# Side chains at the interface with a Zf-CGNR protein

The surface that this binder covers on a Zf-CGNR multi-domain protein from Pseudonocardiaceae combines an acidic helix, a partly nonpolar patch around a methionine, and loops that expose backbone groups and threonine hydroxyls. The binder is an 85-residue minibinder that meets this surface with its strands.

Target sequence: MQVAAHSADLVIRFVNTQAAGNGQPELLGDARAFADWLRREKLGGEDTVVTDADAAEARELREALAVLLLRHVGVETAPEVVAAAERHLRRSAAMHPVNLLVTADGCDVTSPQTGVAAAIGTLLAAVFRAESGGLWARLKMCHNPPCHTGFVDNTRNSGGLYCSSTCRSQMSMRAYRDRQRGDLEQAHRPSRSDGHDQASGWISPGRLFPHGDSGRQVGDAACRQRADA

Starting binder sequence: MQVSRVFEADEIDEELARRALEEVLGEAEARSYSLEPGSRERKGGTLDVSYRALSPDGDWAFIQFRKRDRSVLVDVWYTRELPAA

Here is the predicted structure of the unmutated complex.
Amino acid sequence: MQVAAHSADLVIRFVNTQAAGNGQPELLGDARAFADWLRREKLGGEDTVVTDADAAEARELREALAVLLLRHVGVETAPEVVAAAERHLRRSAAMHPVNLLVTADGCDVTSPQTGVAAAIGTLLAAVFRAESGGLWARLKMCHNPPCHTGFVDNTRNSGGLYCSSTCRSQMSMRAYRDRQRGDLEQAHRPSRSDGHDQASGWISPGRLFPHGDSGRQVGDAACRQRADA
Amino acid sequence: MQVSRVFEADEIDEELARRALEEVLGEAEARSYSLEPGSRERKGGTLDVSYRALSPDGDWAFIQFRKRDRSVLVDVWYTRELPAA
């Protein structure tokens, strides 16, 4: 569904405005940065004047969405944190409603508001459109703790955990090294049951996002580590 | 909830936003809200300006002005339900 995929991509681009380890700066840090992002995304007029309060509201929306995307990838998230994110999203949607425009040729979503308020309504409508096309649960945060990248899981079974093969390989190597270290530590301790050195495809999730100030660049090539053959 | 009003004003500023909030919520209730300016834009001879308003209790209002000359269309979205008079 092209509309759902386009909408999912917009939500992911919004979530990925956070500073990342690849050297990307924070794109919503102040009014100017947010205005630049809105213009780049064609979500505001060229003449829209944005405030620092607008940028703060956008950052809060981003954080609430990121919490849900962590839940989608299976990161254990405290119920109160999820509930707070959901409350914030409900409040934001109530403050920035959208209207349906129904015609003989189709149905569109419009905003009764202007400027940043309309852009926020559009972002929330994009979540709705992604969900309506079956993609909402596929919007995830990468399960590799230092990565902090949102992605669309295009795997057949919806079981993807990583934004890239590089992050998947990095996590597989970390799990292998951790198992090797655990085996050596258990060999030092009093007797316990035997352990196998098996590569595990289920890597424990790292710490919960959001340290959005990691700033470090993690490129696909830099993260691409060969799994042992 | 949403209401619409038509005002006459030379400028859109926080004082006008406070007046709009008072029109919807009453002067006493509106006094407790803090106001923050939102975005502004000019489009086709119309100036659009918004304000956010938050009460200490967590209620909110969003105020949107659309001004052409002295004529100002005001839309207010809000949460506080007022008791019947």

All structures and outcomes here come from computational prediction, and none from experiment.

At the start, the binder's second strand hydrogen-bonds to target Thr48, Val49, Thr51, Asp54 and Val116. Binder Arg52 pairs with target Asp54 and Glu57, while binder Trp60, Phe62 and Trp77 cover the region around target Met95 and Gln113. Each variant makes one swap in the incumbent, the best design so far.

## 1. Q64E

This fourth-strand swap ranks far worse than the starting design. Binder Gln64 hydrogen-bonds to the backbones of target Pro112 and Thr114 and to the Thr114 side chain. Glutamate keeps the Thr114 bonds but loses the one to Pro112, probably because a carboxylate has no hydrogen to offer a backbone carbonyl.

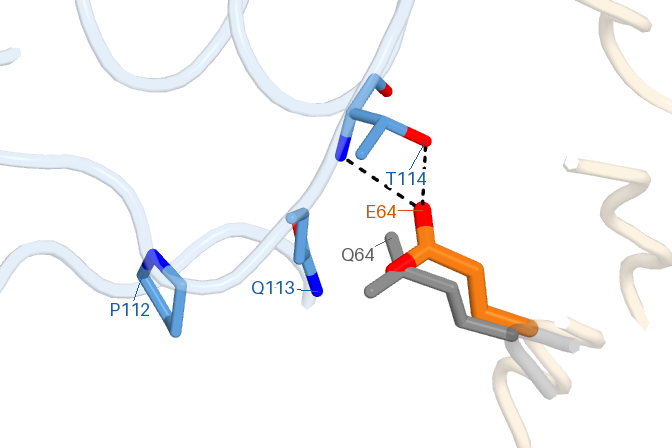
Q64E beside target Pro112, Gln113 and Thr114, with the old side chain gray, the new one orange and target residues blue. Each close-up shows one of several predicted models, with close polar atoms joined by dashes; the text counts only contacts that most of the models share.

## 2. F62W

The modelled interface deteriorates sharply with F62W. Binder Phe62, on the fourth strand, rests against target Met95, His96, Gln113 and Ala117. Tryptophan retains all but Gln113, and its larger ring may fit this space poorly.

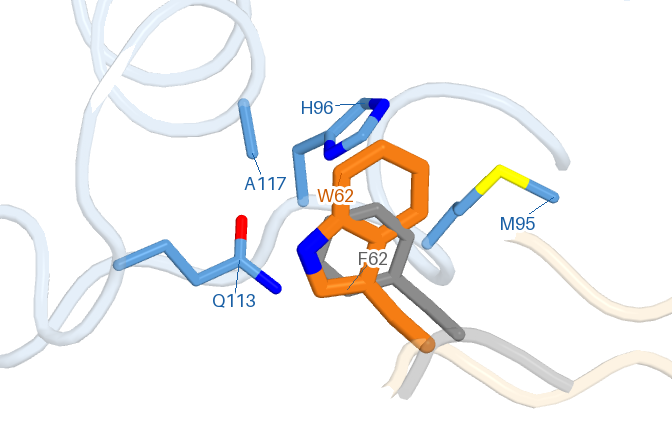
F62W among target Met95, His96, Gln113 and Ala117.

## 3. F62V

Valine at the same position scores below the incumbent. It reaches only target Met95, and binder Gln64 loses its bond to target Pro112. The short side chain seems to leave the site underfilled.

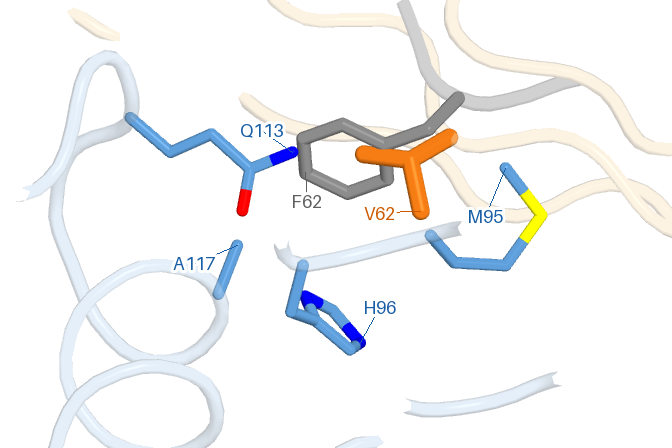
F62V with target Met95, His96, Gln113 and Ala117.

## 4. R40I

R40I, on the second strand, brings a large predicted loss. Binder Arg40 makes a backbone-to-backbone hydrogen bond with target Val49, which isoleucine could in principle keep. The variant cannot be placed reliably on the target, so contacts offer no explanation.

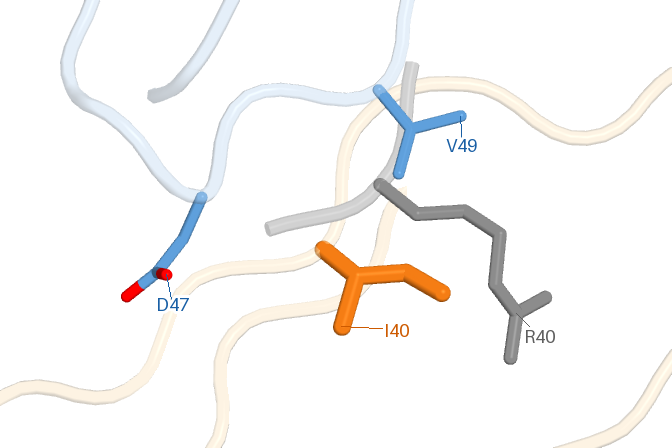
R40I near target Asp47 and Val49.

## 5. R40E

Glutamate here also ranks far worse. Again the binding geometry is uncertain, leaving the fate of the bond to target Val49 unknown. Repulsion from nearby target acids is possible, but would not account for the isoleucine result.

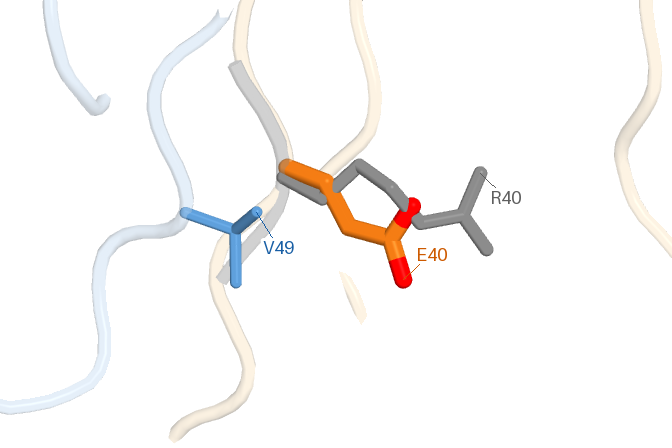
R40E, overlaid on the earlier design's pose, beside target Val49.

## 6. R66Q

R66Q scores about level with the incumbent and is not kept. Binder Arg66, on the fourth strand, only grazes target Pro112 and Thr114, and glutamine grazes Thr114 alone. Little appears to be at stake in either case.

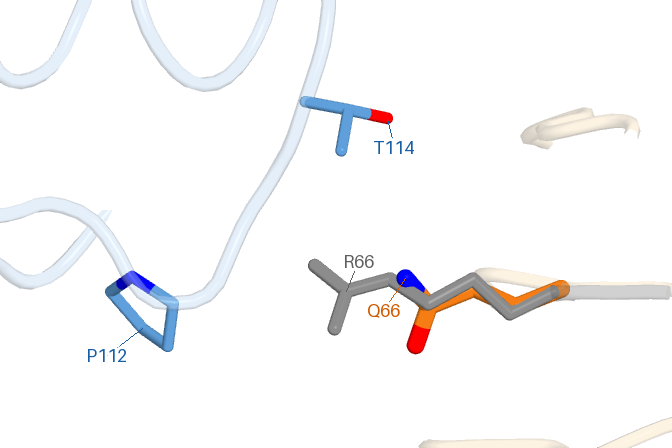
R66Q near target Pro112 and Thr114.

## 7. E41M

With E41M, the design falls far below the incumbent. Binder Glu41, on the second strand, hydrogen-bonds to target Thr48, whereas methionine merely lies against Thr48 and Thr114. A nonpolar side chain may be a poor match for these polar loops.

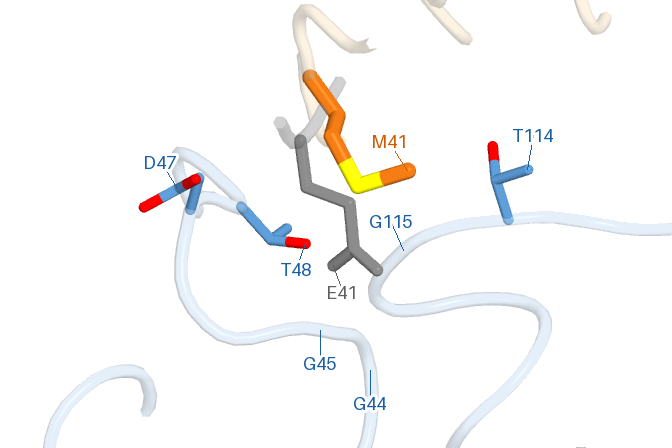
E41M with target residues including Asp47, Thr48 and Thr114.

## 8. W60R

The modelled interface improves with W60R, and this variant becomes the incumbent. Binder Trp60, on the fourth strand, lies against target Arg91, Ala94 and Met95. Arginine keeps the Met95 contact and forms salt bridges with target Glu57 and Glu60, so charge complementarity is the likely benefit. Neighbouring contacts shift too: binder Arg52 trades its Glu57 salt bridge for a hydrogen bond to target His96, and binder Trp77 replaces Phe62 against Met95.

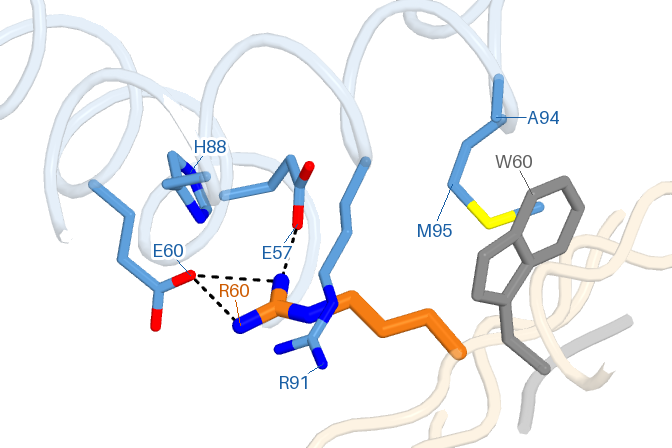
W60R with target Glu57, Glu60, His88, Arg91, Ala94 and Met95.

## 9. D48N

D48N leaves the ranking essentially unchanged, and the incumbent stays. Binder Asp48, on the third strand, touches and hydrogen-bonds to target Thr114. Asparagine keeps the contact without the bond, suggesting that this bond contributes little.

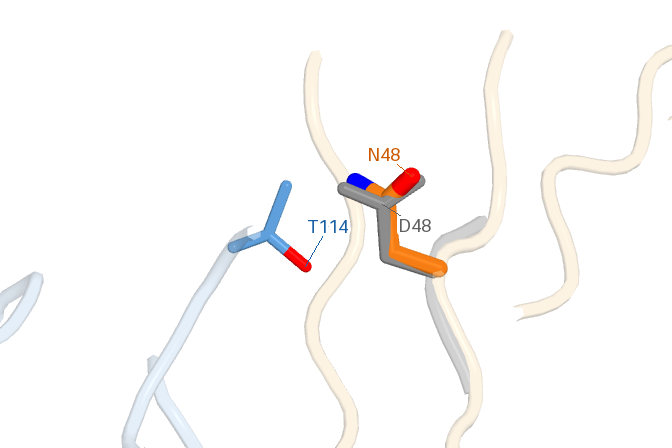
D48N beside target Thr114.

## 10. L54K

L54K yields a predicted gain and is carried forward with W60R. Binder Leu54, on the third strand, has no consistent target partner, but lysine reaches target Glu60 to form a salt bridge. Another positive charge facing the acidic helix plausibly explains the gain, although binder Arg66 also acquires a hydrogen bond to the target Pro112 backbone.

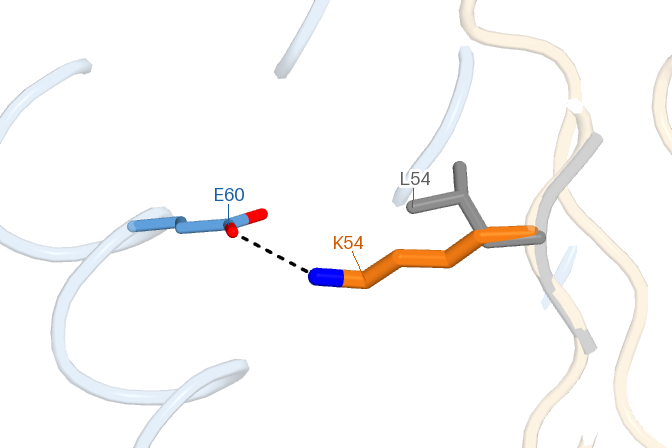
L54K beside target Glu60.

## 11. P56D

This loop swap ranks alongside the new incumbent and is set aside. Neither proline nor aspartate at binder position 56 makes a lasting contact with the target, which fits the neutral outcome.

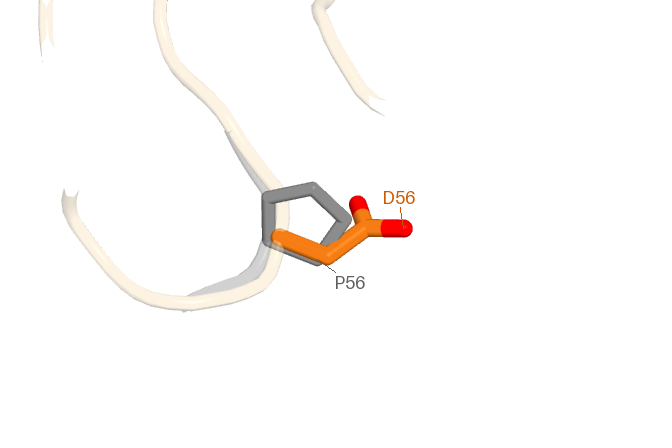
P56D, with no target residue close enough to be drawn.

## 12. E41R

Reversing the charge with E41R makes no clear difference, so Glu41 remains. Arginine gives up the hydrogen bond to target Thr48 and lies against Asp47, Thr48 and Thr114. That bond therefore seems dispensable here. Polarity may be what separates arginine from methionine, though methionine was tested in an earlier incumbent.

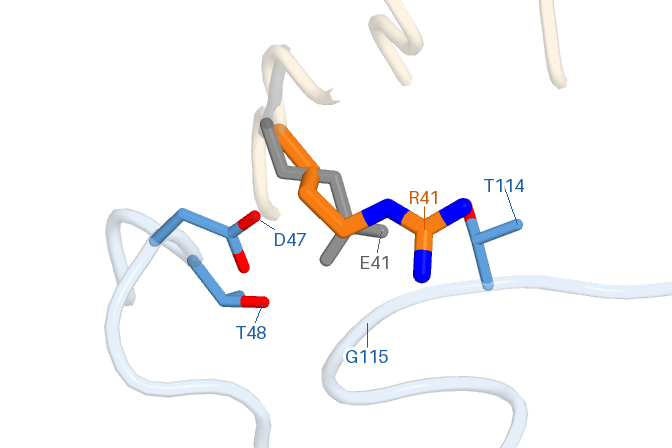
E41R among target Asp47, Thr48, Thr114 and Gly115.

## 13. F62L

F62L scores about the same as the incumbent and is not adopted. Binder Phe62 now sits against target His96, Gln113 and Ala117, while leucine only brushes Met95, Gln113 and Ala117. The contacts do not explain this tolerance. Leucine may approximate the size of phenylalanine better than valine or tryptophan does, or the added salt bridges may cushion the change.

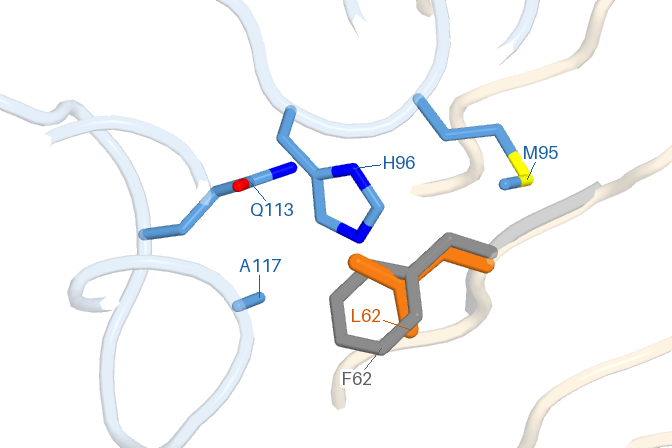
F62L amid target Met95, His96, Gln113 and Ala117.

## 14. W77F

Neither a predicted gain nor a loss follows from W77F, and the incumbent stands. Binder Trp77, on the fifth strand, covers target Met95, Pro97, Pro112 and Gln113. Phenylalanine keeps all but Pro112, so a smaller aromatic ring appears sufficient.

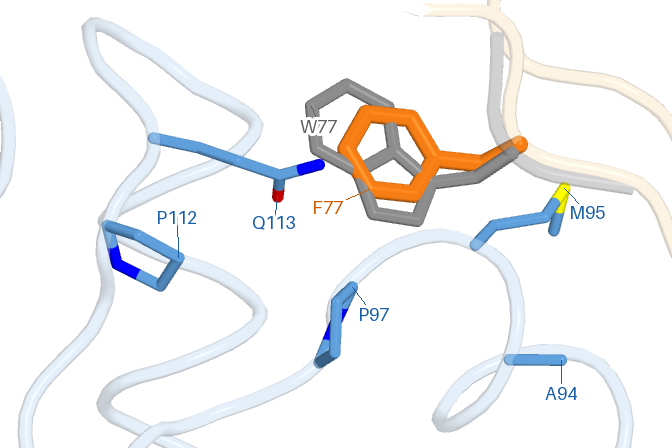
W77F with target Ala94, Met95, Pro97, Pro112 and Gln113.

## 15. R40Y

The R40Y variant roughly matches the incumbent and is not retained. Tyrosine, like arginine, rests on target Val49 and preserves the backbone hydrogen bond to it. Positive charge thus seems unnecessary here. Isoleucine and glutamate were tested before W60R and L54K, so the contrast may reflect either the side chain or its background.

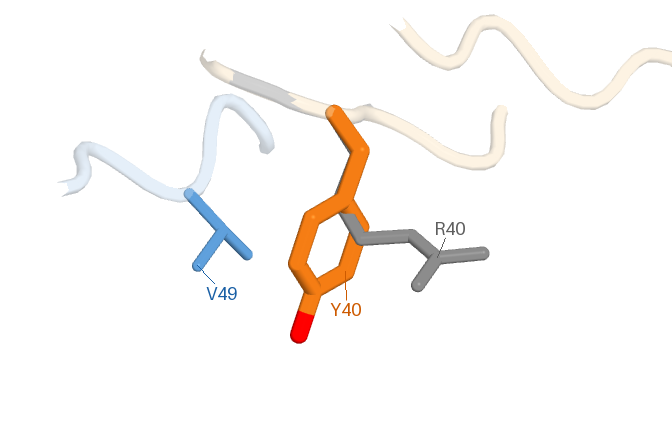
R40Y beside target Val49.

## 16. A61E

A61E ranks far worse. Both alanine and glutamate make only glancing contact with target Met95, so direct contacts do not explain the drop. Because side chains alternate along a strand, binder position 61 probably faces away from the interface used by positions 60 and 62, and a charge there could disturb the binder's core.

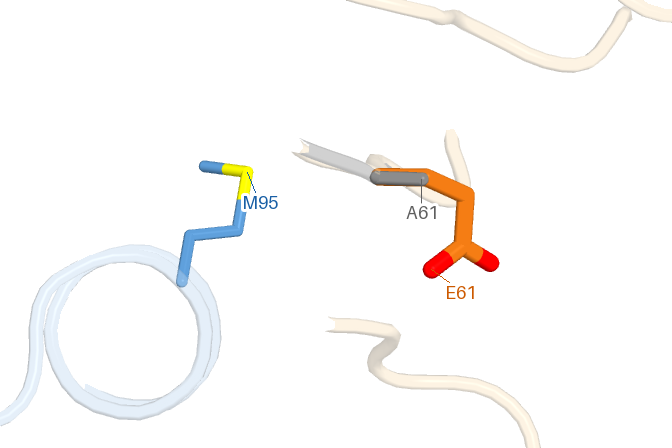
A61E near target Met95.

## 17. S39T

The modelled interface deteriorates greatly with S39T. Binder Ser39, on the second strand, bonds through its backbone to target Asp54, and it both touches target Val116 and hydrogen-bonds to that residue's backbone. Threonine has only a bond to Asp54, and binder Gln64 loses bonds to target Pro112 and the Thr114 side chain. The extra methyl group probably crowds a tight site.

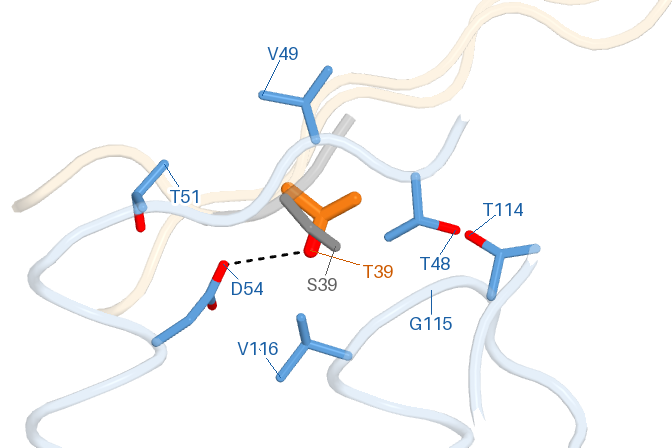
S39T with target residues including Thr51, Asp54, Thr114 and Val116.

## The resulting design

The best design carries W60R and L54K. It ranks far better than the start, and its interface is predicted with confidence.

Final binder sequence: MQVSRVFEADEIDEELARRALEEVLGEAEARSYSLEPGSRERKGGTLDVSYRAKSPDGDRAFIQFRKRDRSVLVDVWYTRELPAA

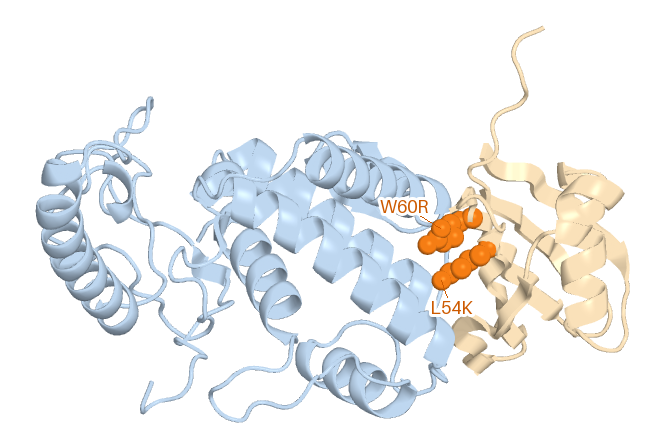
The final complex, with the target pale blue, the binder pale orange and the changed side chains, Lys54 and Arg60, as orange spheres.

## What this target wants from a binder

The predictions favor long, positively charged side chains facing the acidic helix: binder Arg52 at target Asp54, and binder Lys54 and Arg60 at target Glu60. They also favor a small serine at binder position 39, against target Val116, and a neutral glutamine at position 64, beside target Thr114. The Gln64 bond to target Pro112 disappears in several variants that rank level, so the cost of glutamate there may owe more to its charge than to that bond.

Around target Met95 and Gln113, the modelled interface suits phenylalanine or leucine at binder position 62 and an aromatic ring at 77. Binder position 40 maintains its backbone bond to target Val49 with arginine or tyrosine, and position 41 accepts glutamate or arginine. Positions 48, 56 and 66 tolerate the swaps tried.

On the binder, the predictions argue against threonine at 39, isoleucine or glutamate at 40, methionine at 41, glutamate at 61 or 64, and valine or tryptophan at 62, though each was tested in only one background.